# A minibinder on the helical face of an IclR-type domain

The surface this binder covers is largely helical and nonpolar, with leucine, valine, alanine and phenylalanine side chains lying alongside a few polar and charged ones. It belongs to an HTH iclR-type domain-containing protein, of which the sequence here may be a single domain. The binder is a three-helix miniprotein of 73 residues.

Target: MSVQTNKSSEKVLDVLTVMLGHFAHGLTPGELAKATDLSPSSITRYVATLEEAGFAERIPETGRIRPSVKLAQHAVAILRSLEAARSRLDELTTRITIER

Starting binder: SSLWREVRRLMRARFRREVEEAGLPPEKREVIREVEEEIEELEEEFEDDEEKGAIIGIIGTFALYLLLKRLSS

This is the structural model for those sequences.
Amino acid sequence: MSVQTNKSSEKVLDVLTVMLGHFAHGLTPGELAKATDLSPSSITRYVATLEEAGFAERIPETGRIRPSVKLAQHAVAILRSLEAARSRLDELTTRITIER
Amino acid sequence: SSLWREVRRLMRARFRREVEEAGLPPEKREVIREVEEEIEELEEEFEDDEEKGAIIGIIGTFALYLLLKRLSS
């Protein structure tokens, strides 16, 4: 359901951004709603949108939602594939960690 | 335009503002600029699917945020 313009894009981004801070355990839909000041129905829609795109995943055991492991691994892979850009990146990349 | 192209654009704009506010030394800002340019080149490899390019751009911006956090610590 892609019916909004800039406002929908901003809200999807707001939800995604909040999830960035909670990789390990994720957030409940209620915590997401509170952190973004969005209704529960909006959270349901934006999370579904993020899951469909592969940016978010739901943890089956807890129902909490976090950034997908694939998203994080692709981000690290991008940094590593840019290794030719250099020694600065190599040093910083060894400090970027993705919790399992 | 598609949702993901807009999300990519907004996310990159927010990232750039955060870099400005971080007050990084010029050499660290240059590292960020170089990575940003490489990510843009990677996005361009998906000419035949603009949505995939945008998705790659969003992933790349995640990488840029991780980099910014390391450079600011």

Binder helix 1 runs along target residues Ser9 to Asp14, helix 2 meets target Ile78 and Leu82, and helix 3 covers target Leu20, Phe55 and the stretch from Leu71 to Leu79. No experiment stands behind these structures or outcomes; all are predictions. Each variant is made from, and compared with, the best design so far, called the reference.

## Helix 3 against the nonpolar patch

Per the model, Ile55→Ser + Ile59→Val probably lowers affinity for the target. Both isoleucines rest against target Phe55. Ser55 finds no lasting partner, while Val59 keeps target Leu71, His74, Ala75 and Ile78 but no longer reaches the ring. Uncovering that aromatic surface is a plausible cost, which a new salt bridge from binder Glu34 to target Arg88 apparently cannot repay. The starting design remains the reference.

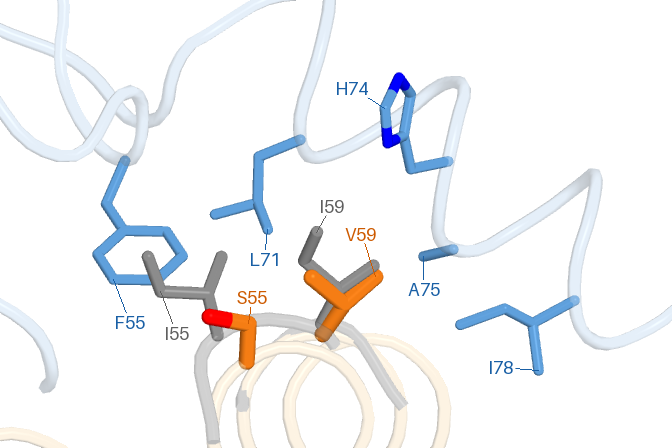
Ile55→Ser + Ile59→Val, with old side chains in gray, new ones in orange, and target Phe55, Leu71, His74, Ala75 and Ile78 in blue. Here and below, any dashes link polar atoms that lie close in one sampled model; a bond that most other predictions lack is treated as absent in the text.

## Charged positions on helices 1 and 2

Modelling suggests that, upon Glu6→Asn + Glu27→Asn, the binder retains its affinity. Glu6 hydrogen-bonds to target Ser9, whereas its replacement only grazes target Thr5, Asn6 and Ser9. Position 27 has no persistent contact either way, and binder Leu66 picks up target Leu79. The hydrogen bond seems dispensable, but neither edit is kept.

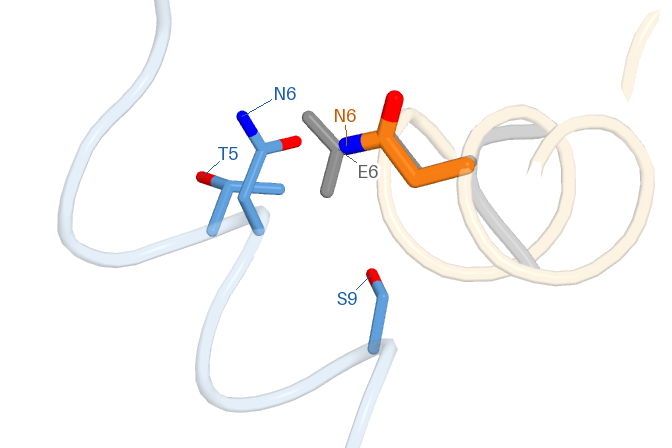
Glu6→Asn beside target Thr5, Asn6 and Ser9.

The Glu27→Trp variant, modelled in complex with the target, is seemingly no different as a binder. Neither side chain settles against the target. A large aromatic group generally needs a surface to bury against, and this one apparently finds none. Glu27 stays.

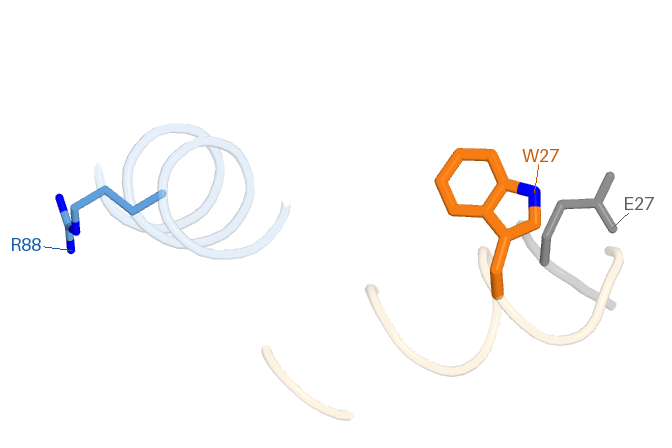
Glu27→Trp, shown with target Arg88.

Per the model, Arg14→Gly + Glu34→Ile probably lowers affinity sharply. In the reference, Arg14 lays its stem on target Leu13 and forms a salt bridge with target Asp14, while Glu34 merely brushes target Ala85. The variant cannot be placed reliably, so its contacts are unknown. Glycine removes the arginine side chain and tends to destabilize helices, a plausible explanation, although the two edits are not separated. Both are discarded.

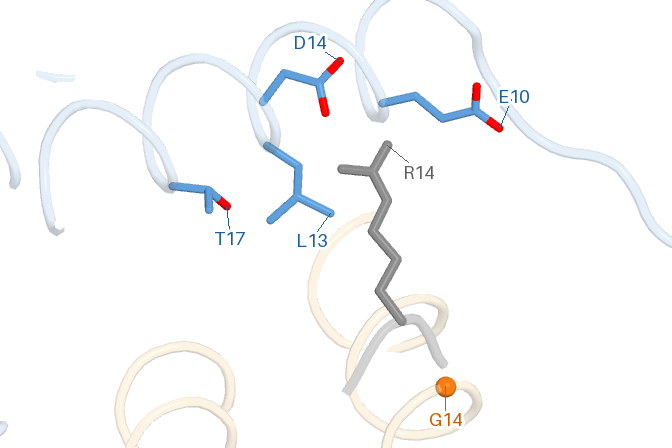
Arg14→Gly with target Glu10, Leu13, Asp14 and Thr17.

Modelling suggests that, upon Arg9→Asn, the binder keeps about the same affinity. Neither residue engages the target consistently, so this arginine, though on the same helix as Arg14, seems to contribute little. The reference is unchanged.

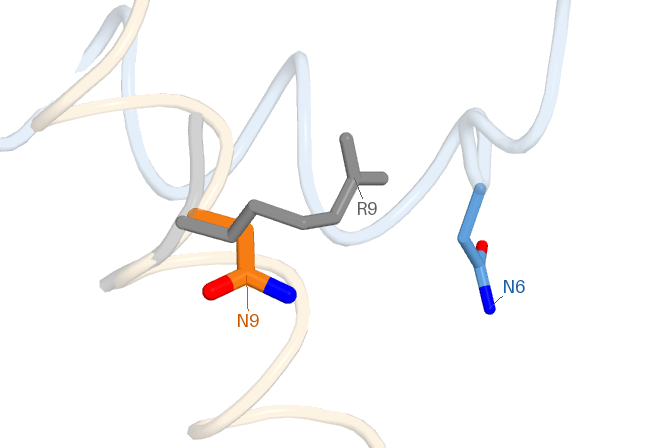
Arg9→Asn, shown with target Asn6.

The Glu6→Tyr + Glu27→Asp variant, modelled with the target, is seemingly a much weaker binder. No trustworthy arrangement of the complex emerges to show what becomes of the contact with target Ser9. Since binder position 27 has accepted both asparagine and tryptophan, one might suspect that tyrosine is too bulky for position 6, but neither edit is tested alone. The pair is dropped.

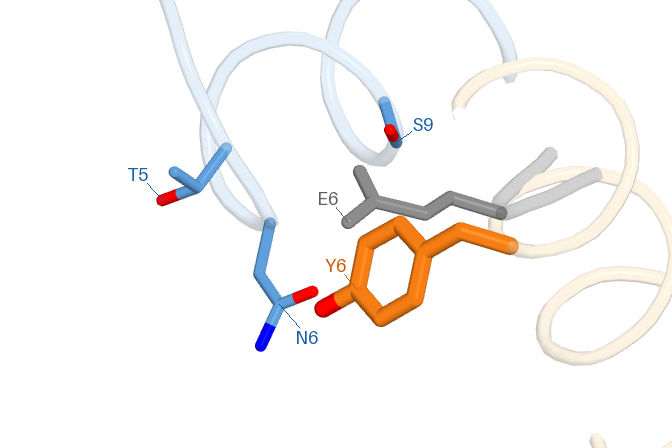
Glu6→Tyr, overlaid on the reference pose, with target Thr5, Asn6 and Ser9.

## Around target Ser9 and the target's C-terminal helix

Per the model, Leu10→Ile probably weakens binding. Leu10 sits against target Ser9 and Glu10; isoleucine only skims the serine, and the binder shifts. Binder Val31 now meets target Ala85, and Glu34 pairs with target Arg88, without making up the difference. Isoleucine branches closer to the backbone than leucine, so shape, more than size, is the likely issue. Leu10 stays.

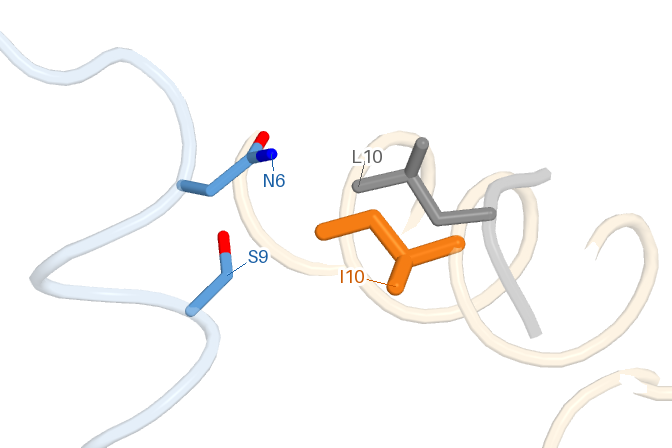
Leu10→Ile near target Asn6 and Ser9, with the old binder overlaid on the new pose.

Modelling suggests that, upon Glu6→Asn + Leu67→Phe, the binder loses affinity. The hydrogen bond from position 6 moves from target Ser9 to target Asn6. Phe67 reaches target Leu79 and Leu82, where leucine had no stable contact, and binder Arg70 forms a salt bridge with target Glu83. However, binder Ile59 lets go of target Ala75 and Ile78. The new contacts may come at the expense of more valuable central packing, and neither edit is adopted.

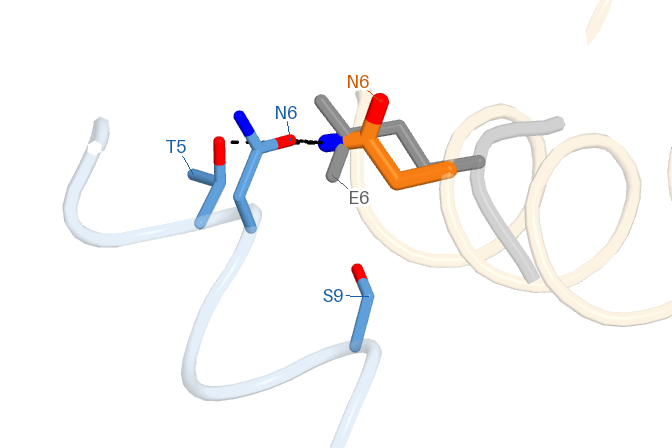
The binder's Glu6→Asn edit with target Thr5, Asn6 and Ser9.

The Val31→Glu variant, modelled in the complex, seemingly binds about as well as the reference. A glancing contact with target Leu89 gives way to a salt bridge with target Arg86. Charged groups give up favorable interactions with water in order to pair, which may cancel the benefit. Val31 stays.

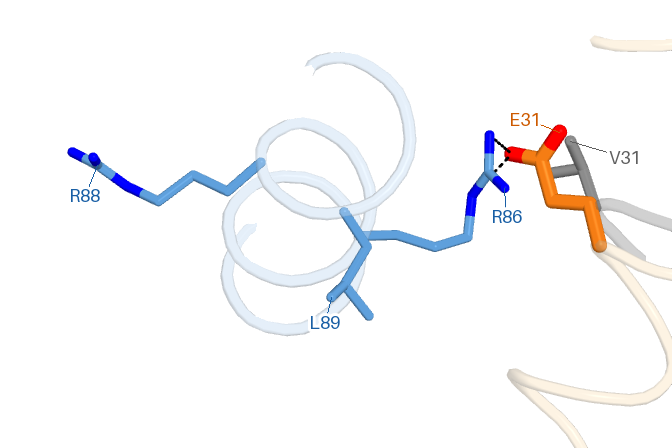
Val31→Glu with target Arg86, Arg88 and Leu89.

Per the model, Glu6→Asp + Leu10→Ile probably reduces affinity. Asp6 loses the hydrogen bond to target Ser9, Ile10 makes only faint contact with target Asn6, Ser9 and Glu10, and the binder shifts again. This resembles Leu10→Ile alone, so the isoleucine could be enough to explain it. Both edits are set aside.

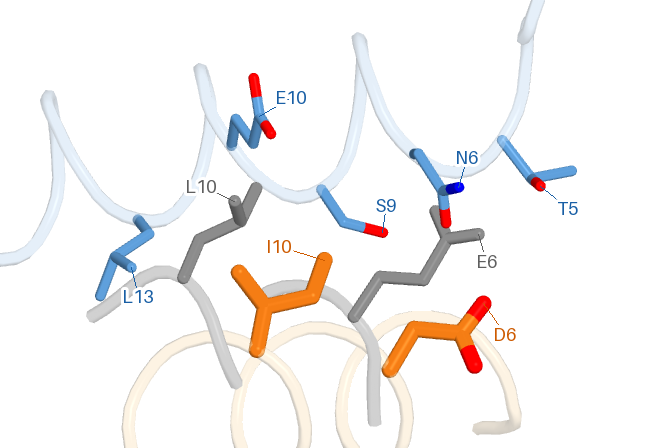
Glu6→Asp + Leu10→Ile with target Asn6, Ser9, Glu10 and Leu13.

Modelling suggests that, upon Leu3→Phe + Phe46→Leu, the binder gains affinity. Leu3 contacts only target Ser9, whereas Phe3 spreads across target Ser8, Ser9 and Val12. Position 46 lies in a loop and has no regular target partner in either form; elsewhere, binder Leu66 meets target Leu79. The ring's broader coverage is an attractive explanation, though an indirect effect of the loop edit cannot be excluded. This variant, with both edits, becomes the reference.

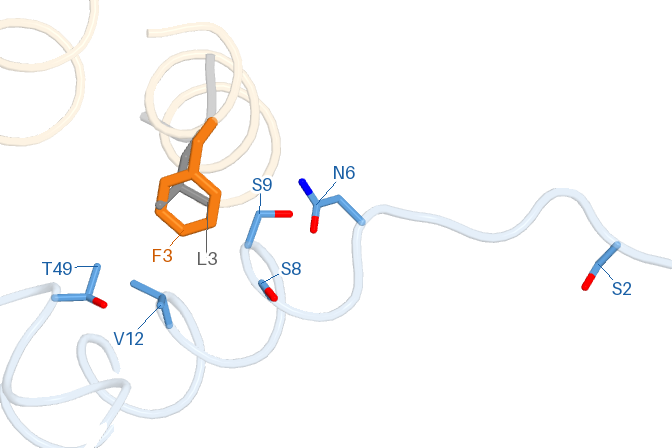
Leu3→Phe with target Ser8, Ser9, Val12 and Thr49.

## Helix 3 near target Leu20

The Tyr65→Arg variant, modelled with the target, is seemingly a far weaker binder. Tyr65 has no sustained target contact, and the variant yields no dependable binding geometry, so contacts do not explain the result. The tyrosine may support the binder's own fold, or a positive charge may be unwelcome here. Tyr65 is retained.

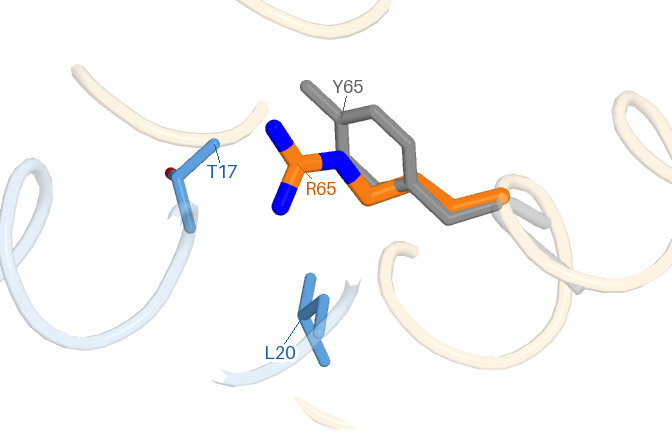
Tyr65→Arg, overlaid on the reference pose, with target Thr17 and Leu20.

Per the model, Phe62→Val probably boosts affinity. Phe62 lies against target Leu20, Leu71, Ala72 and Ala75, and valine keeps all of these except Ala72. The contacts alone therefore do not explain the gain. One reading is that the ring crowds this site, and a compact nonpolar side chain lets the helices seat more comfortably. Val62 joins Phe3 and Leu46 in the reference.

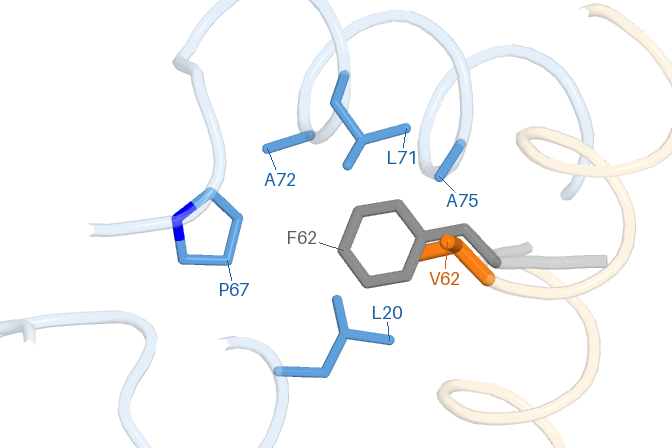
Phe62→Val among target Leu20, Pro67, Leu71, Ala72 and Ala75.

## Helix 2 near target Leu82, and helix 1

Modelling suggests that, upon Glu38→Ser + Ile39→Leu, the binder's affinity holds roughly steady. Glu38 leans on target Leu82 and Ile39 on target Ile78; their replacements only graze Leu82. Binder Leu67 gains target Leu79, while binder Met11 and Val62 lose target Leu16 and Leu71, respectively. Either these changes balance or this part of helix 2 contributes little. The edits are not carried forward.

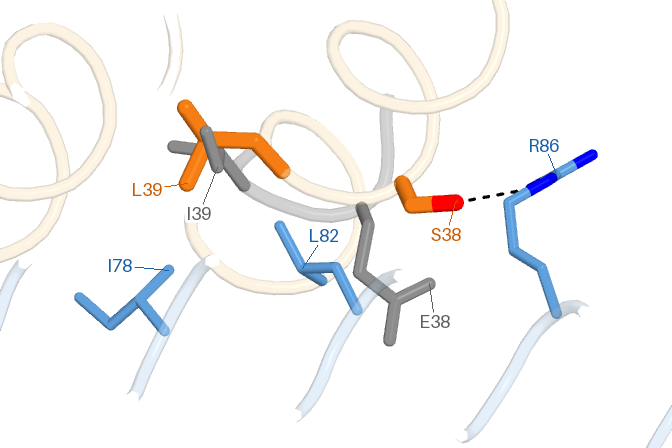
Glu38→Ser + Ile39→Leu with target Ile78, Leu82 and Arg86.

The Met11→Ile + Val31→Trp variant, modelled in the complex, seemingly binds much more weakly. Flexible Met11 reaches target Leu13 and Leu16, but Ile11 reaches only Leu13. Trp31 lies against target Arg86, which valine scarcely touched. On helix 3, Ile59 gains target Phe55 while Val62 loses target Ala75. Shorter reach at one site and extra bulk at the other may disturb the fit. Losing target Leu16 is unlikely to be the whole story, since the previous variant tolerates that. The reference stands.

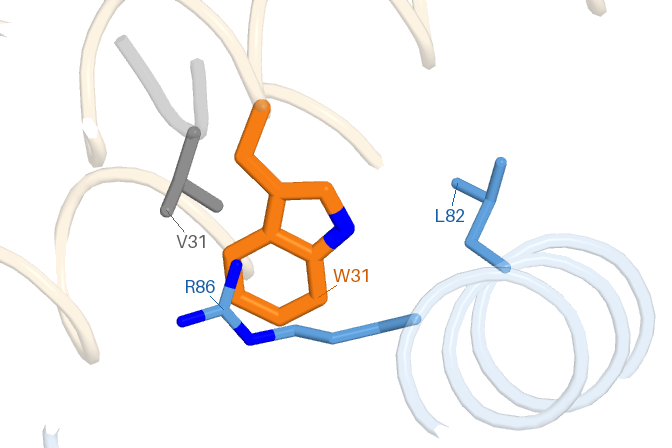
Val31→Trp with target Leu82 and Arg86.

Per the model, Glu6→Asp + Glu38→Arg probably does not alter affinity. Asp6 only brushes target Asn6 and Ser9, where Glu6 rested on the serine. Arg38 keeps target Leu82 and adds Ala84, suggesting that this contact depends little on charge. Binder Phe3 gains target Thr49, while binder Ala63 and Leu66 lose target Ile78 and Leu79, respectively. Neither edit is kept.

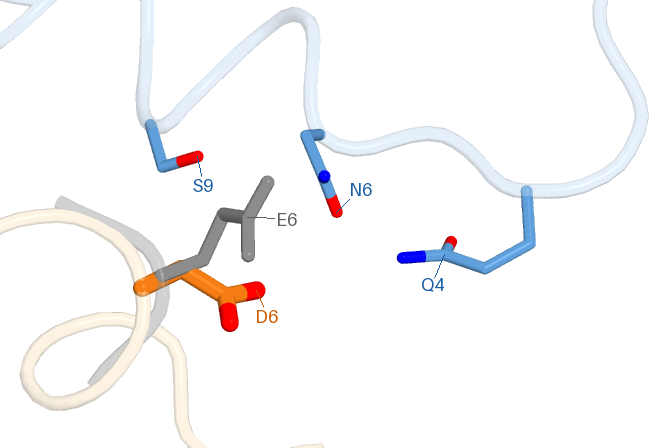
Glu6→Asp with target Gln4, Asn6 and Ser9.

## The interface as a whole

The best design overall carries Leu3→Phe + Phe46→Leu + Phe62→Val and is predicted to bind far better than the starting design.

Final binder: SSFWREVRRLMRARFRREVEEAGLPPEKREVIREVEEEIEELEEELEDDEEKGAIIGIIGTVALYLLLKRLSS

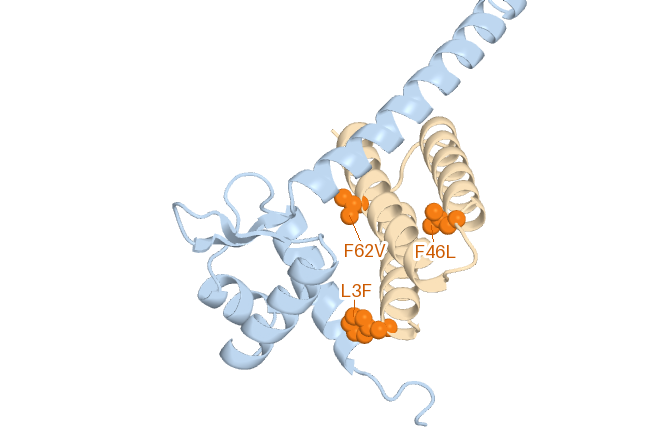
The final complex, with the target in pale blue, the binder in pale orange, and side chains that differ from the start as orange spheres.

The predictions favor well-fitted nonpolar side chains on binder helices 1 and 3. On helix 1, aromatic Phe3 covers target Ser8, Ser9 and Val12, while Trp4, never edited, spans target Val12, Thr49, Ala53 and Phe55. Leucine is preferred to isoleucine at position 10. Long side chains appear useful at 11 and 14, with methionine reaching target Leu13 and Leu16 and arginine pairing with target Asp14, though that evidence comes from paired edits.

On helix 3, the favored design has isoleucines at 55 and 58 over target Phe55, Ile59 and Ala63 along target Leu71 to Leu79, and compact valine at 62. Binder positions 9, 27 and 38 look more permissive, and position 6 can accept small polar residues.

The predictions argue against trimming Ile55 and Ile59 together or putting arginine at 65, and they counsel caution with bulky rings at 6, 31 and 67, each seen only alongside another edit. New salt bridges at the rim accompany no predicted gain, so the fit of the central nonpolar surface deserves attention first.